# Redesigning a minibinder against a Caulobacter AraC effector-binding domain-containing protein

Target sequence: MTHSAHPPPALTGEPRIEQSPPLRLVGLARDYALDDPGMLAALPRQWAEFAPRMLGLAHQGTLVAFGVALPTNDPSRLRYMAAVPASPGPQPEDLEVLDLPAGSYLVHPHLGHVSTLYRTVEGACAGLEAPAGKPGFLEYYGPGFDPETGLGDLEVWTPLEDQR

Starting binder sequence: SNEEIIEELAEEAYEKIEEVIENEDDEEEIEEKITEILQDFYEKVKRNVSPKYFFAVFGLFSVSVIILRWLRRRRRR

Folding the sequences together gives this model.
Amino acid sequence: MTHSAHPPPALTGEPRIEQSPPLRLVGLARDYALDDPGMLAALPRQWAEFAPRMLGLAHQGTLVAFGVALPTNDPSRLRYMAAVPASPGPQPEDLEVLDLPAGSYLVHPHLGHVSTLYRTVEGACAGLEAPAGKPGFLEYYGPGFDPETGLGDLEVWTPLEDQR
Amino acid sequence: SNEEIIEELAEEAYEKIEEVIENEDDEEEIEEKITEILQDFYEKVKRNVSPKYFFAVFGLFSVSVIILRWLRRRRRR
């Protein structure tokens, strides 16, 4: 963390293009009506309900998490998944599995406190719609994220068109 | 329960965020006030719930922006 009398560093780093192998995620997915005022608090609750399961799903103490904004057939509704990468083998039947094919992503590093991540999401998604059938964006919470400081290993991924 | 505490804190934060959006016209002022509200929420979660629930804040920080964008689109119609 930088302590300075000068303005803090930029909140969003230079984006890069990354090629992702196939990614299997396991977690809780829920649909929300955007015009329901109660839904704003329901998303932190969704993460709170998933949180006790996350440590049991982690690979040997390495915790990586994803928040995934998923398309629906209804523009007034959002589907959101709180997830971790799946371990090999069968997954718990009470959790959902999302398989993302190999693909290209524009990755925006988030350099600030997690409370400002929304600004990187806003910038990354500005004026763009996700390619058909792909997530709107992914939040990436990497193994270097420190819950005490709220800093480290934060990224926003947006899918790019396939290059066929 | 920890889930209920987090939900209640999130409701308080979102009520304040809605007030800022309704009462402020300056985009920089809006961003500053939202950031303060979200940092306050983060600190309240840290003080009031067990550490394994700290990840509950993940959904607030990104989804707020999605919801605000969708609400703004509805207001423009």
């Amino acid at each position: 963390m930088t302590h300075s009398a000068h303005p803090p560093p930029a909140l969003t780093g230079e984006p890069r293009i990354e090629q992702s192998p196939p990614l299997r995620l396991v977690g809780l997915a829920r649909d929300y009506a955007l015009d329901d005022p109660g839904m704003l608090a329901a998303l932190p609750r969704q993460w709170a309900e998933f949180a006790p399961r996350m440590l049991g799903l982690a690979h040997q103490g390495t915790l990586v998490a994803f928040g995934v904004a998923l398309p629906t057939n209804d523009p007034s509704r959002l589907r959101y998944m709180a997830a971790v990468p799946a371990s090999p083998g069968p997954q718990p039947e009470d959790l959902e599995v999302l398989d993302l094919p190999a693909g290209s992503y524009l990755v925006h590093p988030h350099l600030g406190h997690v409370s400002t991540l929304y600004r990187t999401v806003e910038g990354a998604c500005a004026g763009l719609e996700a390619p058909a059938g792909k997530p709107g964006f992914l939040e990436y919470y990497g193994p270097g994220f420190d819950p005490e400081t709220g800093l480290g290993d934060l990224e926003v991924w947006t899918p790019l068109e396939d290059q066929r | 329960s920890n889930e209920e505490i987090i939900e209640e804190l999130a409701e308080e934060a979102y009520e304040k965020i809605e007030e800022v959006i309704e009462n402020e016209d300056d985009e920089e002022e809006i961003e500053e006030k939202i950031t303060e509200i979200l940092q306050d929420f983060y600190e309240k979660v840290k003080r009031n719930v067990s550490p394994k629930y700290f990840f509950a804040v993940f959904g607030l920080f990104s989804v707020s922006v999605i919801i605000l964008r969708w609400l703004r689109r509805r207001r423009r119609r």

All structures and binding outcomes here are computed predictions, and none comes from an assay.

## 1. E3→Y/S62→W

In the binder's first helix, E3 rests against target R45, A48 and E49. S62, in the third helix, only grazes target Y80, Y118, E139 and Y141. Modelled with the target, the variant seems a weaker binder.

Y3 loses R45, while W62 lies against target Y80 and F137 and hydrogen-bonds to E139. The tryptophan may be too bulky despite its new contacts, but either change could be responsible.

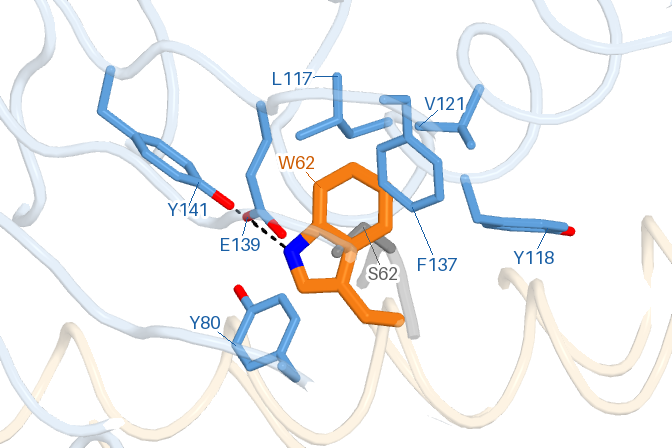
S62→W near target Y80, F137 and E139, with the old side chain gray, the new one orange and target residues blue. Here and below, any dashes link polar atoms that lie close in one sampled model; a bond that most other predictions lack is treated as absent in the text.

## 2. F58→Y/G59→Q/F61→W

In the third helix, F58 contacts target W47, Y141 and F145, G59 brushes target L43 and W47, and F61 meets target V114. The prediction is that binding goes down.

The model cannot place this variant reliably on the target. Enlarging three residues so close together may overcrowd the interface.

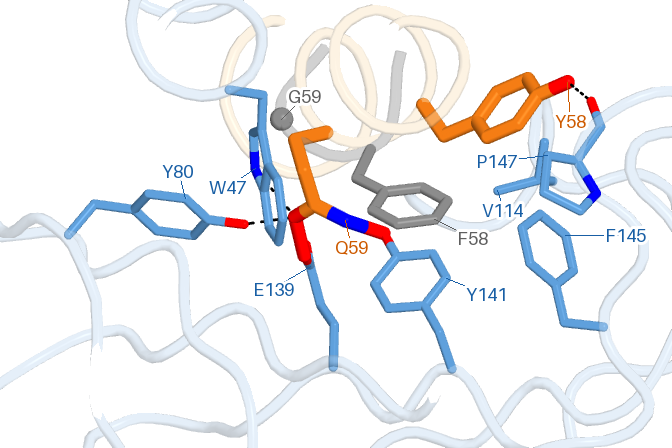
F58→Y and G59→Q among target W47, Y141 and F145.

## 3. K46→N/L60→H

K46, in the second helix, touches target E148 and hydrogen-bonds to its backbone. L60, in the third, sits on target P44. The changes leave a weaker predicted binder.

Again no dependable arrangement emerges. Polar histidine may suit its nonpolar surroundings poorly, though its effect cannot be separated from that of N46.

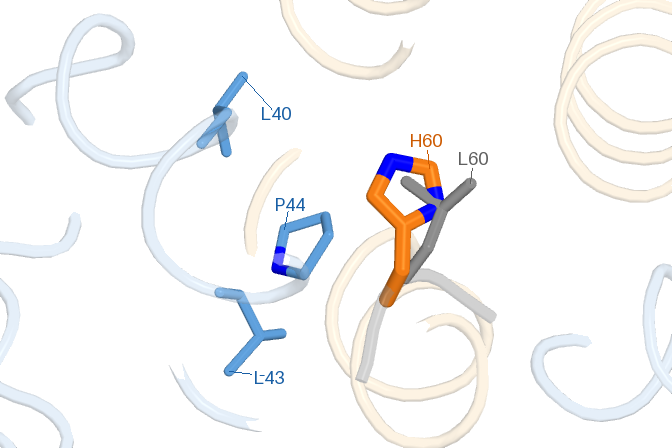
L60→H beside target L40, L43 and P44.

## 4. E31→N

E31, in the second helix, hydrogen-bonds through its backbone to target Y118 and forms a salt bridge with R119, but also lies near the target's negatively charged E122. The computed outcome is an improvement, and this variant becomes the working design.

N31 keeps the backbone bond, bonds further with Y118 and rests on R119. Binder E28 takes over the salt bridge, and binder Q39 gains a hydrogen bond to target S115. A neutral amide probably relieves the repulsion from E122 while remaining able to hydrogen-bond.

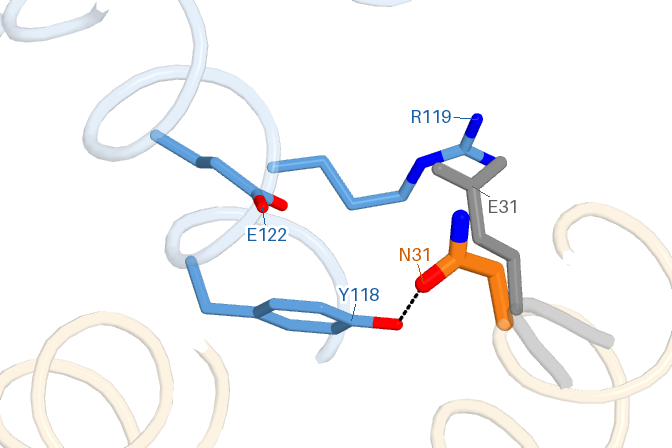
E31→N beside target Y118, R119 and E122.

## 5. T35→D/Q39→L

Further along the second helix, T35 touches target T116, and Q39 hydrogen-bonds to target H113 and S115. In the modelled complex, the variant appears to bind more strongly, so both changes are kept.

D35 retains T116, hydrogen-bonds to target Y118 and forms a salt bridge with R119. L39 gives up the glutamine's bonds and makes little contact, while binder N31 trades a bond to Y118 for a backbone bond to R119. The new charge pair is a plausible source of the gain, although D35 is not tested alone.

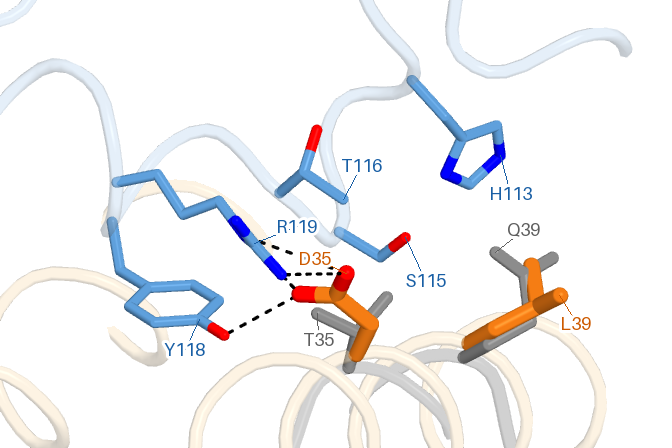
T35→D and Q39→L along target H113, S115, T116, Y118 and R119.

## 6. L39→E/V65→T

L39 skims target H113 and S115, and V65, in the third helix, leans on target Y118. Here the call for predicted binding is down.

E39 hardly reaches S115, T65 still meets Y118, and binder K46 no longer rests on target E148. Both changes add polarity without a new bond to the target, so they may shed water for no return.

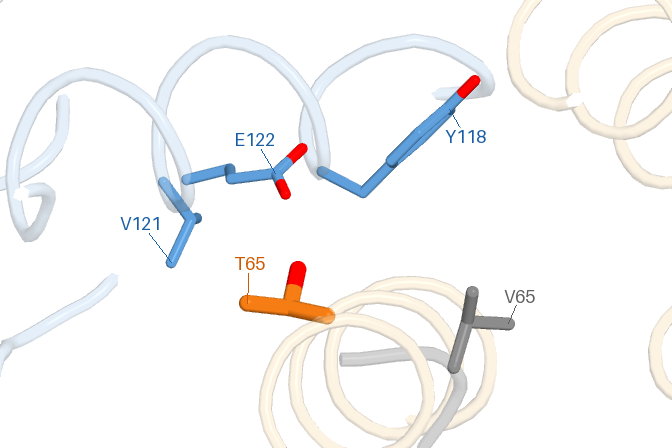
V65→T near target Y118, V121 and E122, with the old binder overlaid on the new pose.

## 7. E3→P

Near the start of the binder, E3 lies against target R45, A48 and E49. Proline leaves a binder predicted to be about equally good, and the working design keeps E3.

P3 holds on to R45 and A48 but not E49. Proline is often tolerated in a helix's first turn, and the glutamate seems to contribute little.

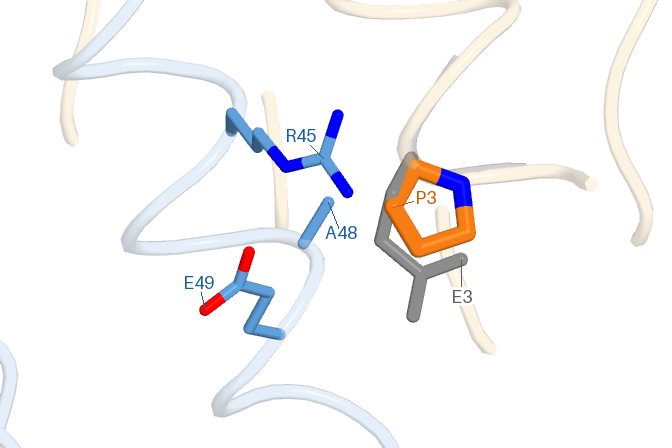
E3→P beside target R45, A48 and E49.

## 8. L38→N/A56→G/L60→A

L38, in the second helix, contacts target Y118. A56, in the loop before the third helix, grazes target W47 and A51, and L60 sits on target P44. The predicted result is an improvement, and all three changes enter the working design.

N38 hydrogen-bonds to the backbone of target S115. The backbone of G56 bonds to target W47 and Y141, and A60 nestles against L43, W47 and Y80. Binder F55 also gains target A65 and Y141, and binder V57 gains W47. Smaller side chains may let this segment settle closer to the target, but no one change can be credited.

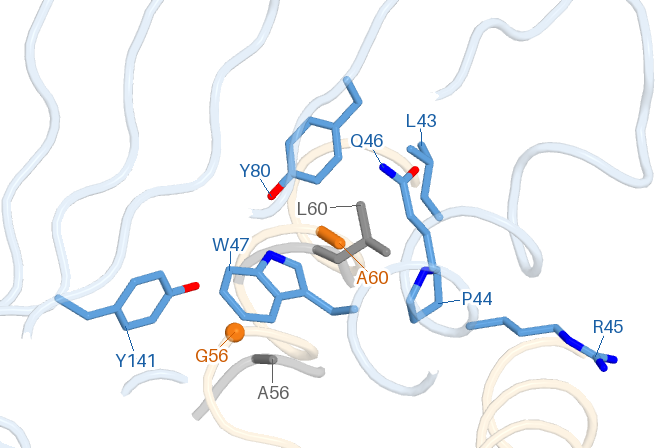
L60→A and A56→G among target L43, W47, Y80 and Y141.

## 9. E4→H/E7→I/S64→F

In the first helix, E4 barely reaches target R45, while E7 touches A41 and forms a salt bridge with R45. S64, in the third helix, rests on target L40 and hydrogen-bonds to its backbone. Modelled in complex, this variant looks a far weaker binder.

H4 makes no lasting contact, I7 touches R45 without the salt bridge, and F64 meets L40 and L43 without the hydrogen bond. Binder G56 loses its bond to target Y141. Both the lost charge pair and the bulk at 64 could contribute.

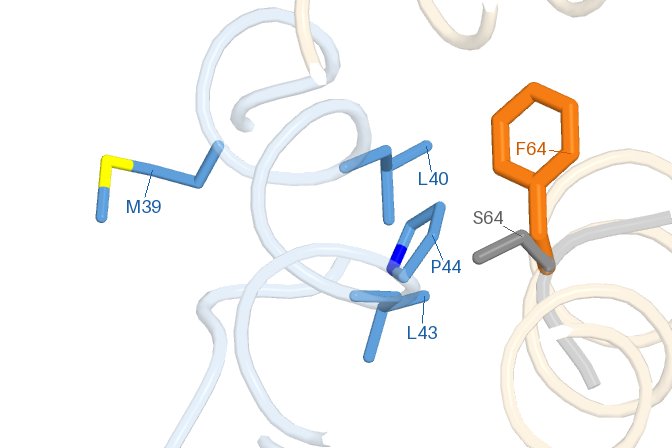
S64→F beside target M39, L40, L43 and P44.

## 10. S62→F

In the working design, S62 touches target Y118 and hydrogen-bonds to its backbone. Computed binding falls sharply with this change.

F62 lies against target L117 and Y118 but cannot make the hydroxyl's bond. The bond from binder G56 to target Y141 disappears, as does a salt bridge from binder R73 to target E122. As with tryptophan earlier, a large ring at 62 probably disturbs the surrounding fit.

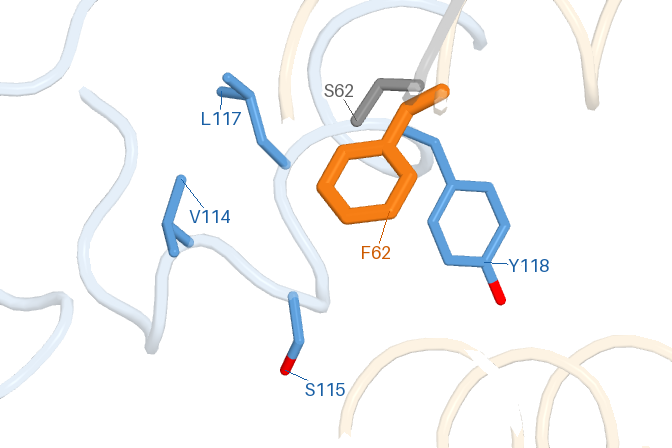
S62→F beside target V114, S115, L117 and Y118.

## 11. A10→I/K46→N/V57→N

A10, in the first helix, touches target A41, and K46 bonds to the backbone of target E148. V57, at the start of the third helix, sits against target P44, W47 and A48. The changes leave a much weaker binder in the prediction.

I10 spreads over target A41, P44 and R45, and N46 keeps the backbone bond, but N57 has no stable contact. Losing valine's nonpolar fit is a likely cost. The larger I10 may also displace the first helix, where binder E3 and I6 lose contacts.

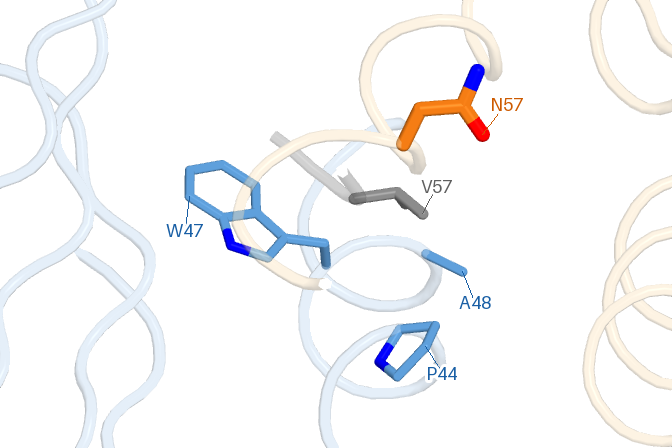
V57→N near target P44, W47 and A48.

## 12. Y42→F/S62→Q

Y42, in the second helix, contacts target H113, V114 and G150 and hydrogen-bonds to the backbone of P147, E148 and G150. S62 bonds to the backbone of target Y118. The expected effect on binding is an improvement, and both changes are carried forward.

F42 gives up the hydroxyl's bonds but keeps the ring's contacts and adds target T149. Q62 bonds to the backbone of target S115, L117 and Y118. Its flexible amide seems well suited to this stretch of backbone, though F42 may share the credit. The gain comes even though binder G56 and G59 lose their bonds to target Y141.

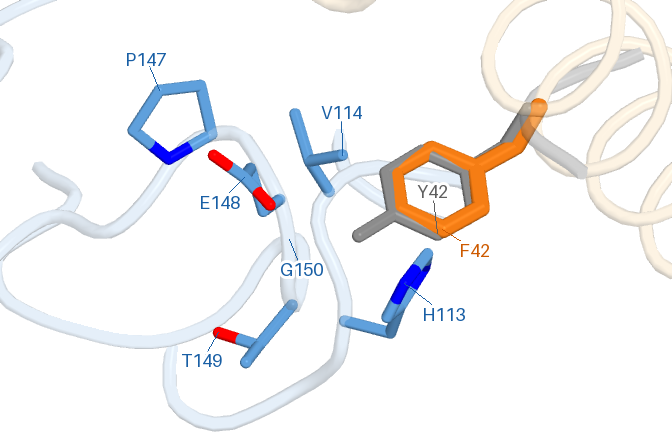
Y42→F among target H113, V114, T149 and G150.

## 13. I34→Y

I34, in the second helix, presses against target Y118. In the model, the variant seems to bind more weakly.

Y34 still meets Y118 but finds no new partner, and binder Q62 loses its bond to target L117. The larger ring may disturb the fit around Y118.

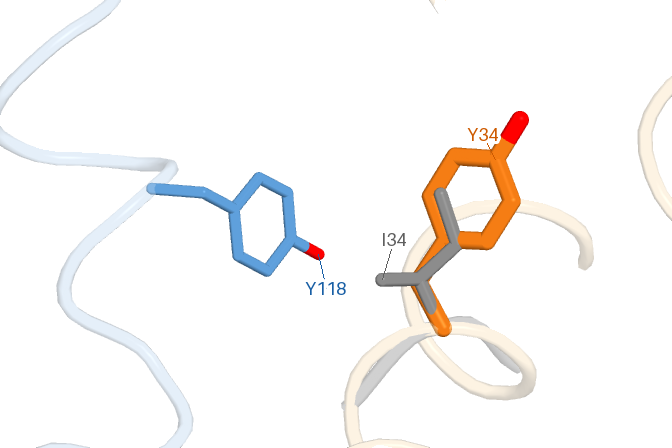
I34→Y next to target Y118.

## 14. K52→F

Binder K52, in the loop before the third helix, rests on target P52. The forecast for binding is a drop.

F52 contacts target L55 instead. Binder G59 regains its bond to target Y141, but binder F54, F55 and Q62 lose their links to target E148, W47 and L117, respectively. The ring may pull the loop out of its favored position.

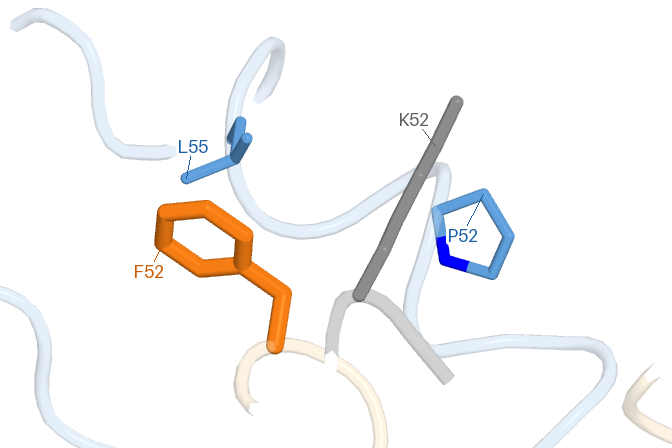
Binder K52→F near target P52 and L55.

## 15. S64→G

S64 touches target L40 and hydrogen-bonds to its backbone. Glycine leaves predicted binding about the same, and the working design retains serine.

G64 only brushes target L40 and L43, and binder Y14 also loses its bond to L40. Binder V63 and L71 pick up target Y80 and L34. The serine's bond appears dispensable, suggesting that size matters more here.

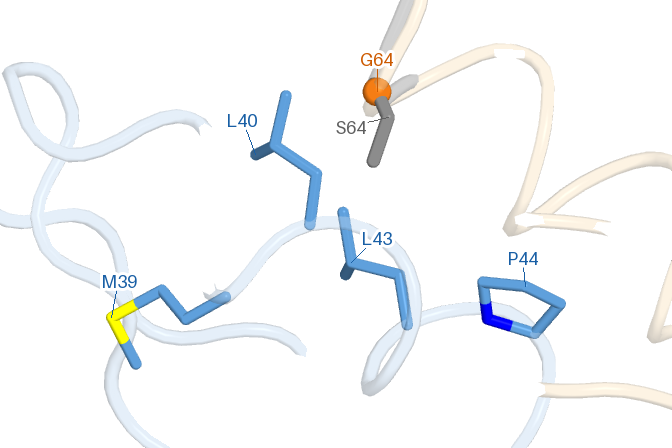
S64→G beside target M39, L40, L43 and P44.

## 16. Y53→K/S64→F

Y53, in the loop, lies on target P52, and S64 bonds to the backbone of target L40. The computed outcome is a steep decline.

The binder shifts on the target. K53 scarcely touches target P147, F64 has no consistent partner, and binder Y14 loses target L40 and A41. Both F64 variants fare badly while glycine is tolerated, which suggests a lack of room, although F64 is never tested alone.

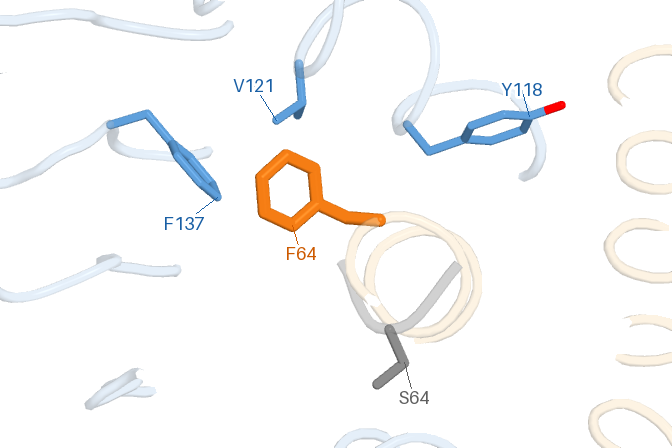
S64→F with target Y118, V121 and F137, the old binder overlaid on the new pose.

## 17. Q62→N

Q62 lies along target S115, L117 and Y118, bonding to their backbone. The modelled variant seems no different as a binder, so Q62 stays.

N62 bonds to the backbone of target V114 and Y118 and still touches L117. The shorter amide apparently does the same job with partly different partners.

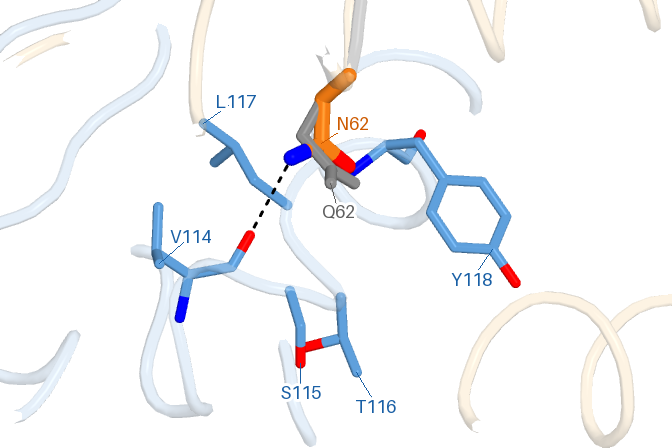
Q62→N along target V114, S115, L117 and Y118.

## 18. G56→M/Q62→Y

G56 now only grazes target W47 and Y141, while Q62 bonds to the backbone of target S115, L117 and Y118. Predicted binding is far down.

M56 contacts target W47, M54, A65 and Y141. Y62 touches target V114 and S115 but makes none of the amide's bonds. This fits the poor showing of the other rings at 62, though methionine may also crowd the loop.

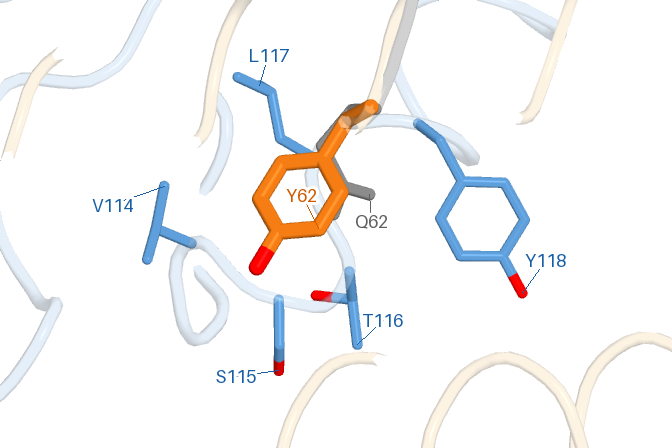
Q62→Y beside target V114, S115, L117 and Y118.

## What this target wants from a binder

The best design is variant 12, which carries E31→N/T35→D/L38→N/Q39→L/Y42→F/A56→G/L60→A/S62→Q. It is predicted to bind far better than the starting design, with a confidently modelled interface.

Final binder sequence: SNEEIIEELAEEAYEKIEEVIENEDDEEEINEKIDEINLDFFEKVKRNVSPKYFFGVFGAFQVSVIILRWLRRRRRR

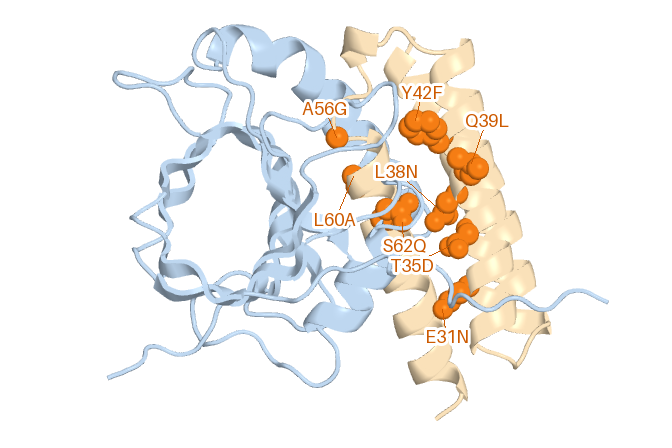
The final complex, with the target pale blue, the binder pale orange and side chains that differ from the start as orange spheres.

Along target S115 to R119, the predictions favor polar partners: a neutral amide at binder position 31, near target E122, aspartate at 35 to pair with R119, and amides at 38 and 62 to bond with the backbone. Glutamine and asparagine serve about equally at 62. Nonpolar contacts flank these bonds, with binder I34 and V65 on target Y118 and binder F42 on target H113 and V114.

Around target W47, the favored design sets binder F55 and V57 beside small residues, G56 and A60. Position 64, facing target L40, also seems to need a small side chain. The first helix keeps the salt bridge from binder E7 to target R45, while position 3 tolerates proline. Several of these preferences come from combined changes and are less certain individually.

The predictions argue most clearly against aromatic rings at binder position 62, and also disfavor tyrosine at 34 and phenylalanine at 52. More tentatively, they advise avoiding a ring at 64, polar replacements at 57 and 65, and added bulk from 56 to 61.